User: Here is the target, the fimbrial-like protein YfcP from Escherichia coli: ADNNLHFSGNLLSKSCALVVDGQYLAEVRFPTVSRQDLNVAGQSARVPVVFKLKDCKGPAGYNVKVTLTGVEDSEQPGFLALDTSSTAQGVGIGMEKTDGMQVAINNTNGATFALTNGNNDINFRAWLQAKSGRDVTIGEFTASLTATFEYI

And here is the starting nanobody: QVQLQESGGGLVQAGGSLRLSCTTSGFTFSRYILSWFRQAPGEEREFVGRIDTRFNDTRYADSVKGRFTISRDNAKNTFYLQMNSLKTEDTAVYYCAAIDPSPMKYYWGQGTQVTVSS

Predicted complex (target, then binder):
Amino acid sequence: ADNNLHFSGNLLSKSCALVVDGQYLAEVRFPTVSRQDLNVAGQSARVPVVFKLKDCKGPAGYNVKVTLTGVEDSEQPGFLALDTSSTAQGVGIGMEKTDGMQVAINNTNGATFALTNGNNDINFRAWLQAKSGRDVTIGEFTASLTATFEYI
Amino acid sequence: QVQLQESGGGLVQAGGSLRLSCTTSGFTFSRYILSWFRQAPGEEREFVGRIDTRFNDTRYADSVKGRFTISRDNAKNTFYLQMNSLKTEDTAVYYCAAIDPSPMKYYWGQGTQVTVSS
């Protein structure tokens, strides 16, 4: 199986429709991850993760707060754990805005994005983060998180 | 305009200690992964260790674990390699590196020679 990160979405407001692969379920595929980058830098290259909101309607200058919920990596606060079926070991999944600011898993502050009427792309990037003091075993992995959108 | 410069290399007896410094400029010090490498004559450059305090991430090569420690001084834009219990096998040119994780780009210093005599 591919190295995939599955998403589900909850839209708590009626201002926009969430557009994802498979109706309201997104699949993000990591390309082959460099073992040397993980061994030397402790991080993989970033993978774009985009949520598309369509038919947004609201007053000028409104925002959406996105919170990310999932099983936290017990050794790395704010990082998403791999599913237990994964053969890859020694890593967790980080999420960030495109400016490089981490959006921690299970943090109610989330990340805020400005919206315009019409269609909006909500851009994140994901990466693999090596656990400190652990050897990394390259292998297949899956993980899941839920993105919750709240208009503010 | 990212720049790194090593200092503190030299000749030292086996069992001794030496501290290398890497002075940096031209980047946001706290965001980058800070690392040391070494290269003995006729060999490929070898990873020695890294720190990334943003994510509390440290790692050292097995050959130096327990003997070498990387530290940093943000006020001076400088990071260090403290080398203890040196062995003749530690003889190499030591390079500091700063790694920008996005887009995964490495910036290198010029190198400093460390020679461990028996």
């Amino acid at each position: 199986a591919d190295n995939n990160l599955h998403f589900s979405g909850n839209l708590l407001s009626k201002s926009c429709a969430l557009v994802v692969d498979g109706q309201y379920l997104a699949e993000v595929r990591f390309p082959t991850v460099s073992r040397q980058d993980l061994n030397v830098a402790g991080q993989s290259a970033r993978v774009p993760v985009v949520f598309k909101l369509k038919d947004c309607k609201g007053p000028a200058g409104y925002n959406v707060k996105v919170t990310l919920t999932g099983v936290e990596d017990s050794e790395q606060p704010g990082f998403l754990a791999l599913d237990t079926s994964s053969t890859a070991q020694g890593v967790g999944i980080g999420m960030e805005k495109t400016d490089g600011m981490q959006v921690a898993i299970n943090n109610t502050n989330g990340a805020t994005f400005a919206l315009t009427n019409g269609n909006n792309d909500i851009n994140f990037r994901a990466w693999l983060q090596a656990k400190s003091g652990r050897d990394v075993t390259i292998g297949e992995f899956t993980a899941s998180l839920t993105a919750t959108f709240e208009y503010i | 305009q990212v720049q790194l410069q090593e200092s503190g290399g030299g000749l030292v007896q086996a069992g001794g200690s030496l501290r290398l410094s890497c002075t940096t400029s031209g980047f946001t010090f706290s965001r980058y992964i800070l690392s040391w490498f070494r290269q003995a004559p006729g060999e490929e450059r070898e990873f020695v260790g890294r720190i990334d305090t943003r994510f509390n991430d440290t790692r050292y090569a097995d050959s130096v674990k327990g003997r070498f420690t990387i530290s940093r001084d943000n006020a001076k834009n400088t990071f260090y390699l403290q080398m203890n219990s040196l062995k003749t096998e530690d003889t190499a040119v030591y390079y500091c590196a700063a790694i920008d994780p996005s887009p995964m780009k490495y910036y290198w210093g010029q190198g400093t020679q460390v020679t461990v005599s028996s």

Where do they meet?

Reply: All structures and binding outcomes here are computational estimates, with no measurement behind them. Residues are numbered sequentially along each chain, not by an antibody scheme.

The nanobody covers the end of a short target helix, around Val40 and Ala41, and the following loop at Gln43. Its CDR2 also reaches a patch formed by target Phe79, Trp127 and Gln129, and the loop running from Lys131 to Asp135.

User: What do Y32A, D57N and I99T do?

Reply: The design ranks about level with the start, which remains the current lead. In CDR2, Asp57 only grazes the target, whereas Asn57 hydrogen-bonds to the backbone of target Ala130 and rests against Ser132. Position 32 in CDR1 has no steady contact either way, and Thr99 in CDR3 meets target Ala41 as isoleucine does. Binder Phe47 and Arg50 lose their packing against target Val40, so gains and losses may cancel.

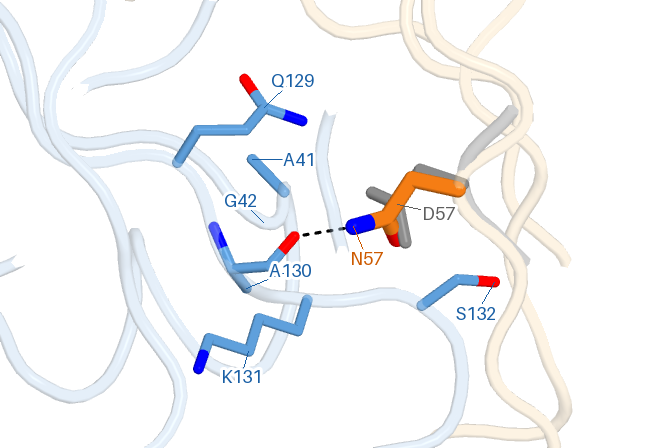
D57N, with the old side chain gray, the new one orange and target residues, including Ala130 and Ser132, blue. Each close-up shows one of several predicted models, with close polar atoms joined by dashes; the text counts only contacts that most of the models share.

User: What about D57N with R31K and I33N?

Reply: This ranks lower than the start. Asn57 makes the same bond, and position 31 in CDR1 stays out of contact. Nearby, Asn33 keeps isoleucine's contacts with target Ala41 and Gln43 and adds a bond to the Ala41 backbone. However, binder Arg50 loses target Val40, and binder Phe55 loses target Trp127. A polar group at 33 may disturb the fit around the helix.

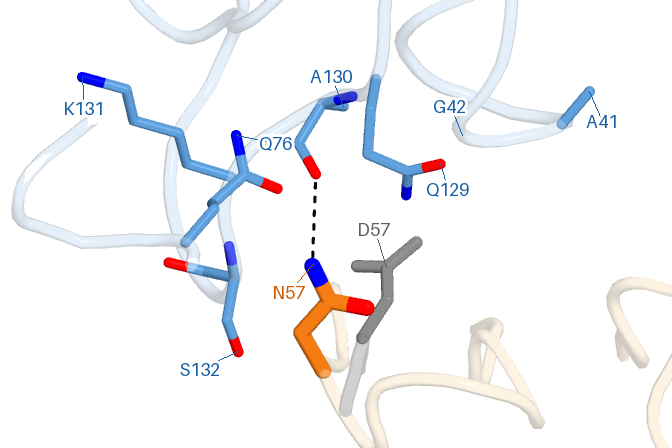
D57N beside target Gln129, Ala130 and Ser132.

User: How do F55D and M104L fare?

Reply: Computed binding falls sharply. The nanobody cannot be placed reliably, so only the old contacts offer clues. Phe55 in CDR2 lies against target Phe79, Trp127 and Gln129, and Met104 in CDR3 against target Asp37, Ala41 and Gln43. A small, charged aspartate probably suits the aromatic patch poorly, though either change could contribute.

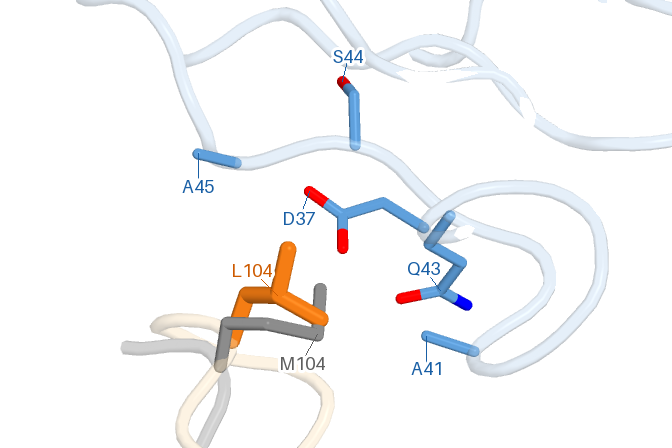
M104L with target Asp37, Ala41 and Gln43.

User: And R31T, D52T and R59K?

Reply: The design ranks slightly higher and becomes the current lead. In CDR2, Lys59 keeps the salt bridge to target Asp135 and trades arginine's bond to the Arg134 backbone for bonds to Asn39 and contact with Gly133. Binder Thr58 gains a backbone bond to target Gly133. Thr52 gives up aspartate's bond to target Gln43, which may limit the gain, and Thr31 makes no steady contact.

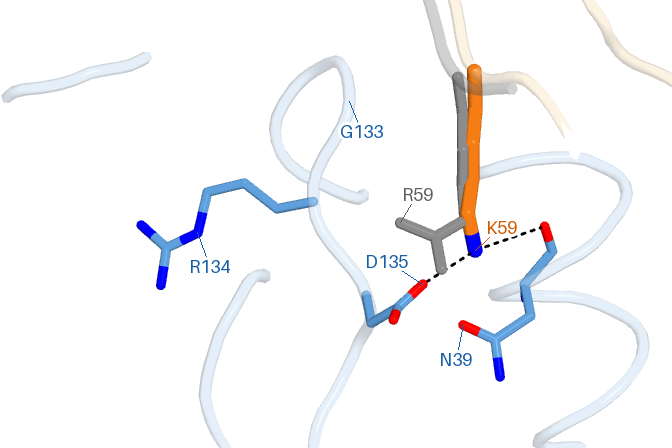
R59K among target Asn39, Gly133, Arg134 and Asp135.

User: From there, what happens with R54S, D57H and K59T?

Reply: It is predicted to bind far worse than the current lead, and its placement is uncertain. These CDR2 changes remove Arg54, which bonds to the backbone of target Gly100, and Lys59, which pairs with target Asp135. Serine and threonine are short and uncharged, so probably cannot replace them. Histidine may also crowd the space where Asp57 sits.

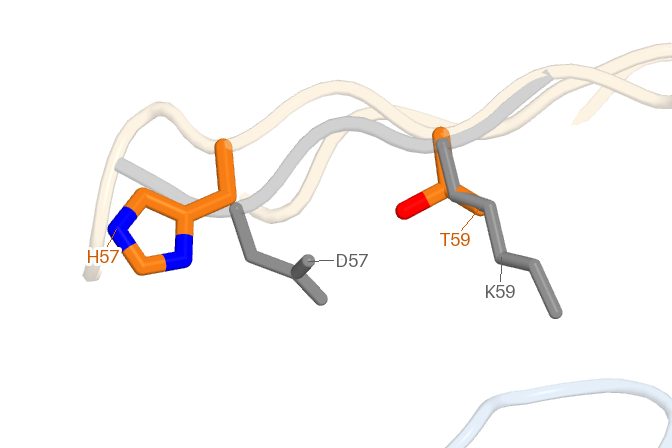
K59T and D57H, with the old binder laid onto the new pose and no target residue near enough to draw.

User: What about R50H and T58Q?

Reply: This ranks far lower, with no dependable model of the complex. In the current lead, Arg50 in CDR2 bonds to the backbone of target Asn39 and Val40. Helix ends often expose carbonyl oxygens that suit arginine, and histidine may not reach them. Binder Thr58 holds target Ser132 and Gly133 through its backbone, which glutamine could also do, so suspicion falls more on R50H.

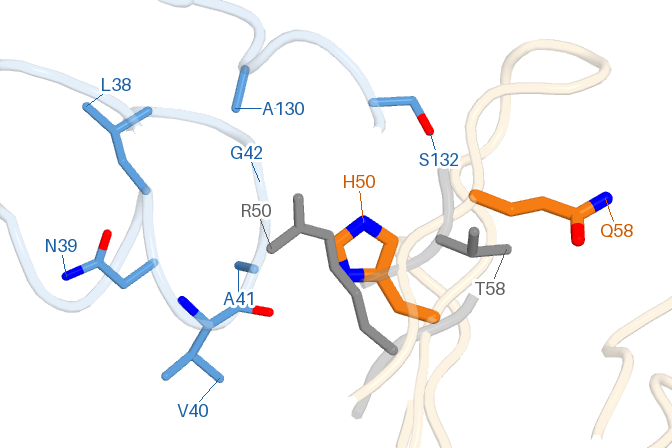
R50H and T58Q with target Asn39, Val40 and Ser132.

User: How does R54Y with K59R compare?

Reply: Computed binding goes down. Tyr54 exchanges the bond to target Gly100 for contact with Phe79, Gln102 and Trp127. Arg59 bonds to target Asn39 and Arg134 but lacks lysine's salt bridge. At the helix, binder Phe37 loses target Val40, and binder Arg50 loses target Asn39 and Ala41. The new aromatic contacts may come at the expense of that grip.

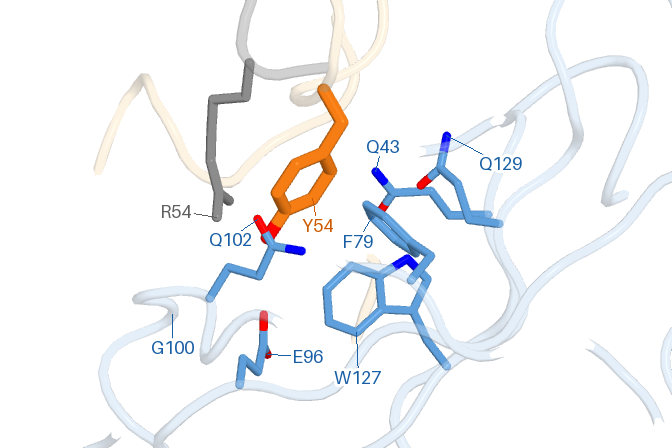
R54Y near target Phe79, Gly100, Gln102 and Trp127.

User: And F55L with D57K?

Reply: By the score this is far inferior, and no binding arrangement is trustworthy. Leucine is hydrophobic but lacks the flat ring that Phe55 sets against target Phe79 and Trp127. Lysine reverses the charge at 57 and adds length close to target Ala130. Either could be responsible.

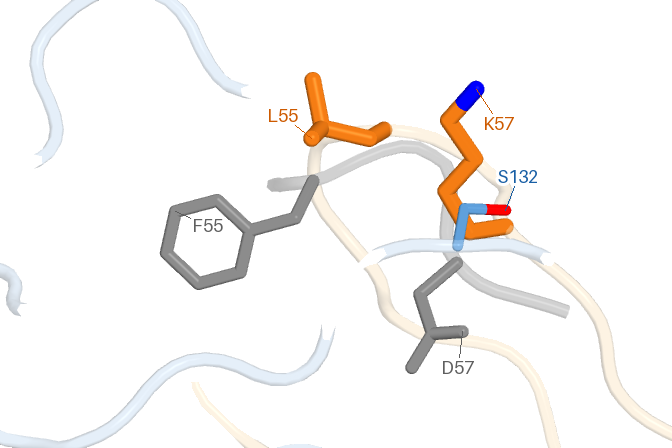
F55L and D57K near target Ser132, with the old binder laid onto the new pose.

User: What do T58K and Y106V do?

Reply: The design ranks lower. Lys58 keeps threonine's bonds to target Ser132 and Gly133, as expected for backbone contacts. In CDR3, Tyr106 leans on target Val40, while the smaller valine has no steady partner. Binder Pro101 also loses target Gln43, and Lys59 its bond to the target Asn39 backbone. Reduced cover over the helix is a plausible cause.

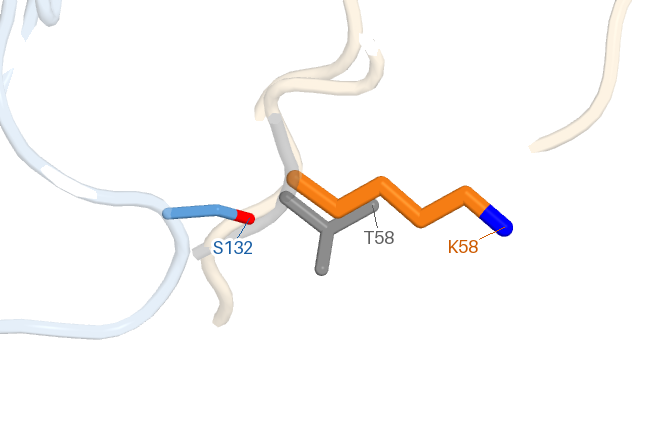
T58K beside target Ser132.

User: What about I33V with D57N?

Reply: Computed binding goes up, making this the current lead. Asn57 again replaces aspartate's glancing contacts with a bond to the target Ala130 backbone and contact with Ser132. Its amide can donate a hydrogen bond, which charged aspartate cannot. Val33 stays nonpolar against target Ala41 but gives up Gln43, and binder Lys59 loses its bond to the target Asn39 backbone. Since the earlier designs with D57N bring no gain, any benefit seems to depend on the accompanying changes.

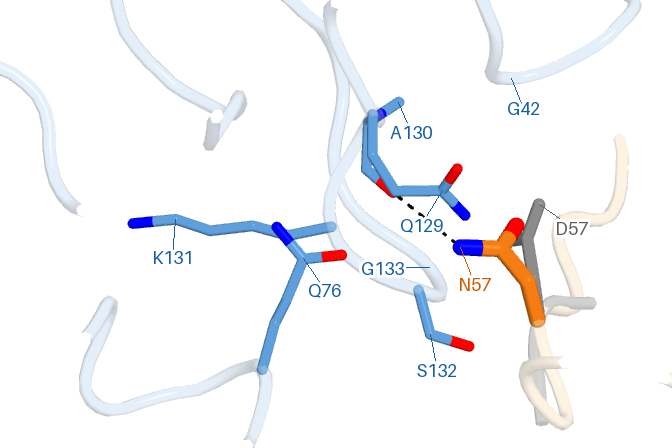
D57N with target Ala130, Ser132 and Gly133.

User: How do N57V and P101N fare?

Reply: They rank far below the current lead, and the model cannot settle the nanobody's position. Valine has no side-chain group to reproduce Asn57's bond to target Ala130. Pro101 touches target Gln43 and may also stiffen CDR3, a role asparagine would fill poorly. The two effects cannot be separated here.

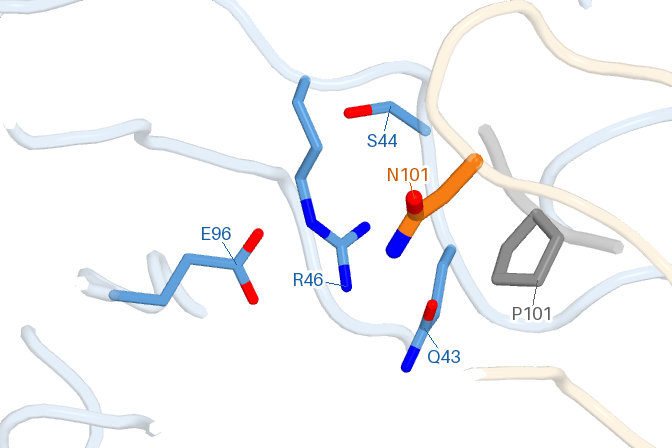
P101N near target Gln43, Ser44 and Arg46.

User: And R50Q, K59Y and M104N?

Reply: Predicted binding is much worse, and the new contacts are too uncertain to interpret. The changes remove Arg50 from the target's helix end, Lys59 from its salt bridge with target Asp135, and Met104 from target Asp37, Ala41 and Ser44. Losing both positive charges and a flexible nonpolar side chain together probably leaves too little support.

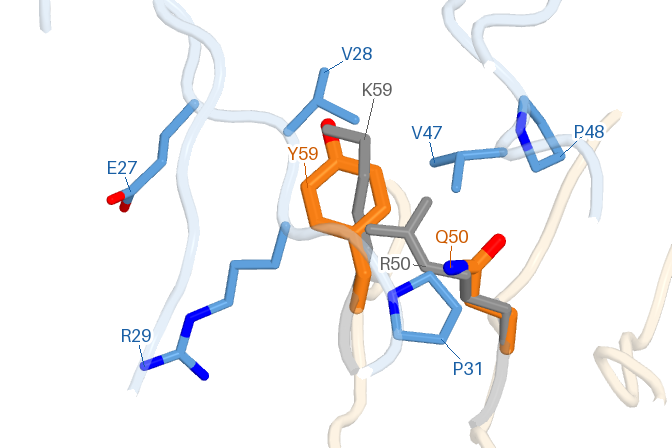
R50Q and K59Y, with the old binder laid onto the new pose, near target Glu27, Arg29 and Val47.

User: What happens with T52D and K59R?

Reply: The design is superior by the score and becomes the current lead. Both changes restore starting residues, now alongside Thr31, Val33 and Asn57. Asp52 hydrogen-bonds to target Gln43, which threonine only brushes. Arg59 keeps the salt bridge to target Asp135 and adds a bond to the Asn39 backbone, while binder Met104 regains target Gln43. The opposite changes are part of an earlier slight gain, so their value may depend on their neighbours.

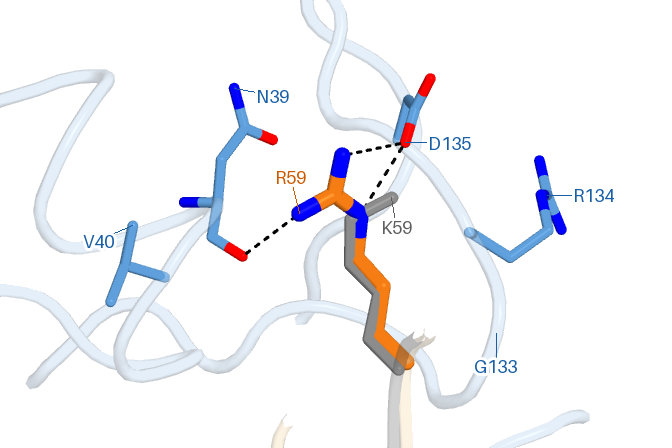
K59R among target Asn39, Arg134 and Asp135.

User: What about R54Y, S102D and M104L?

Reply: This ranks lower. Tyr54 again leaves target Gly100 for Phe79, Gln102 and Trp127, but now binder Phe55 loses its hold on that patch, suggesting the rings compete. In CDR3, Asp102 contacts target Ala45 and bonds to the Arg46 backbone, where serine hardly engages. Leu104 keeps only target Asp37 of methionine's partners. The added contacts apparently fail to repay the lost ones.

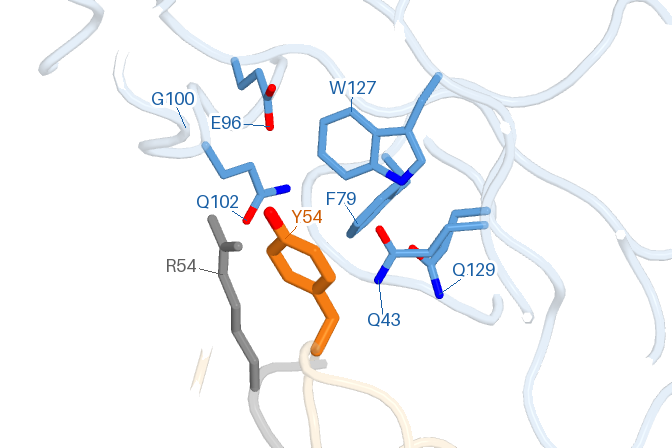
R54Y beside target Phe79, Gln102, Trp127 and Gln129.

User: And M104L with D52N?

Reply: It is predicted to bind worse than the current lead. Asn52 only skims target Gln43, losing aspartate's hydrogen bond. Leu104 again retains target Asp37 but misses Ala41, Gln43 and Ser44, perhaps because a branched side chain cannot follow the surface as methionine does. Both changes look conservative, yet each loosens contact with Gln43.

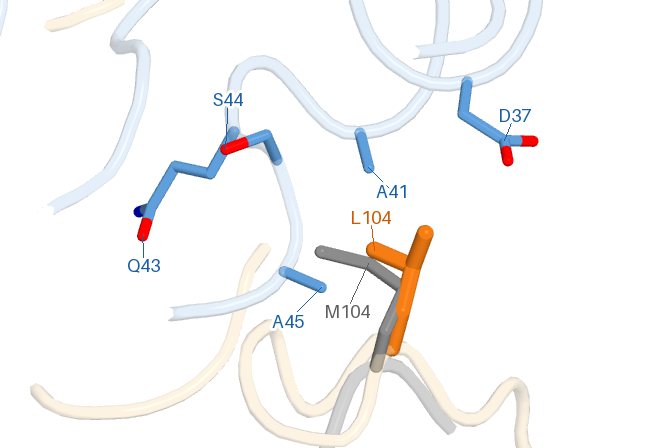
M104L near target Asp37, Ala41, Gln43 and Ser44.

User: How do R50L and R59K compare?

Reply: Computed binding drops. Leu50 sits against target Val40 and Ala41, but its side chain cannot make arginine's hydrogen bonds to the helix backbone. Lys59 bonds to target Asn39 without the salt bridge to Asp135. Binder Asn57 also loses its bond to target Ala130, so the cost may be spread across the polar network.

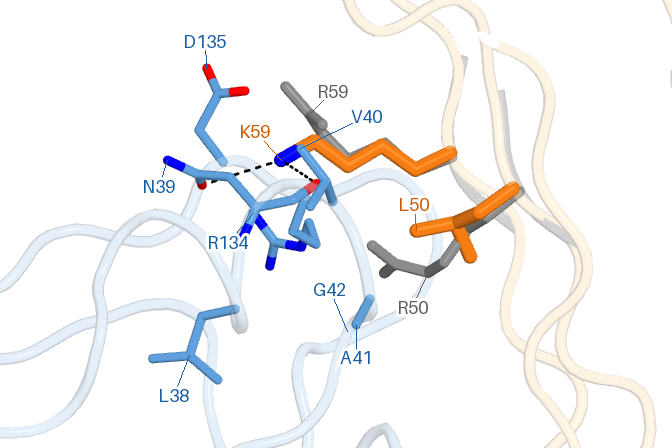
R50L and R59K with target Asn39, Val40, Ala41 and Asp135.

User: What do R50Y and N56Y do?

Reply: The design ranks far lower. Tyr50 covers target Val40, Ala41 and Gly42 but makes none of arginine's bonds to the backbone, and binder Met104 loses target Ala41 and Gln43. In CDR2, Asn56 lightly touches target Ser132, while Tyr56 finds no lasting contact. Bulk at 50 seems a poor substitute for hydrogen bonding, though N56Y may share the blame.

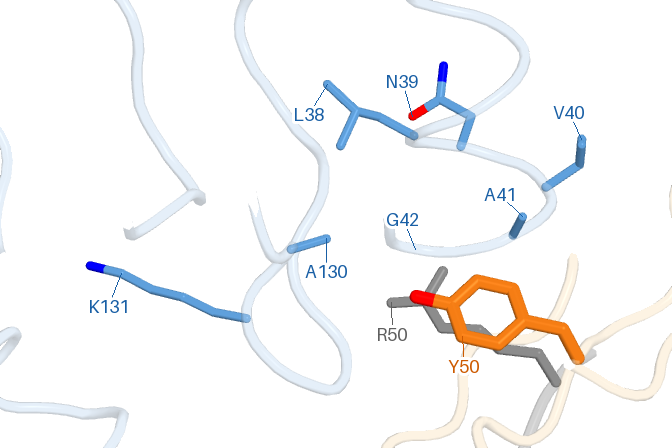
R50Y beside target Asn39, Val40, Ala41 and Gly42.

User: And F55Y with Y106F?

Reply: Computed binding is essentially unchanged, so the current lead stays. Tyr55 keeps phenylalanine's contacts with target Phe79, Trp127 and Gln129 and adds Gln102. Phe106 still covers target Val40 but loses tyrosine's hydrogen bond to Asp37, and binder Met104 loses target Gln43 and Ser44. The rings may matter more than the hydroxyls, although opposing effects could be cancelling.

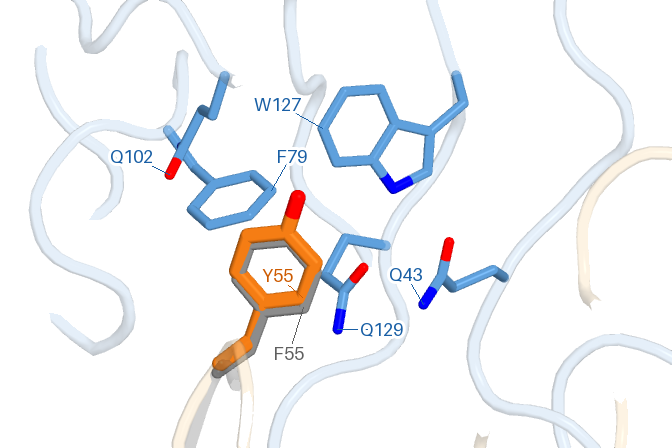
F55Y with target Phe79, Gln102, Trp127 and Gln129.

User: Which design is best overall?

Reply: The one reached through T52D and K59R, which ranks far above the start. Its net changes are R31T, I33V and D57N, and its interface is predicted with confidence.

Its sequence is: QVQLQESGGGLVQAGGSLRLSCTTSGFTFSTYVLSWFRQAPGEEREFVGRIDTRFNNTRYADSVKGRFTISRDNAKNTFYLQMNSLKTEDTAVYYCAAIDPSPMKYYWGQGTQVTVSS

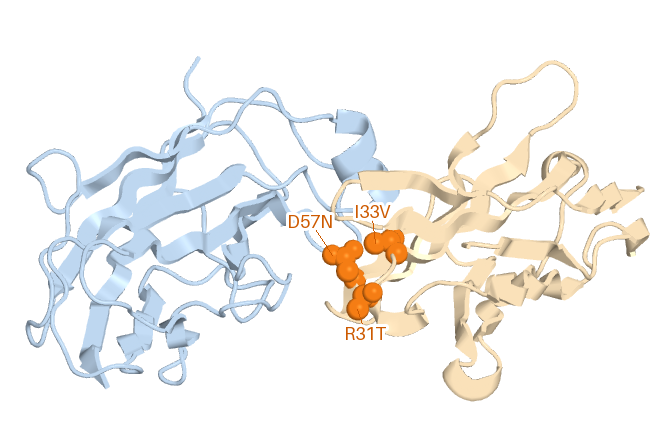
The whole final complex, with the target pale blue, the binder pale orange and the side chains that differ from the start as orange spheres.

User: What does this target want from a binder?

Reply: Changes always come in groups here, so each position's role is an inference. At the target helix, the predictions favor binder Arg50 donating hydrogen bonds to the backbone of Asn39 and Val40. Around it, binder Val33, Phe37, Phe47, Ile99, a flexible Met104 and an aromatic ring at 106 give nonpolar cover to target Val40 and Ala41. Binder Asp52 and Pro101 engage target Gln43.

Elsewhere in CDR2, they favor an aromatic ring at 55 against target Phe79 and Trp127, Arg54 reaching target Gly100, and Asn57 bonding to target Ala130. Position 58 works through its backbone. Position 59 suits a long, positive side chain between target Asn39 and Asp135, with arginine in the best design.

The predictions disfavor designs that replace Arg50, remove the ring at 55 or 106, add a competing ring at 54, or swap Met104 for leucine or asparagine. Above all, they favor new contacts that leave the hold on the target's helix end and aromatic patch intact.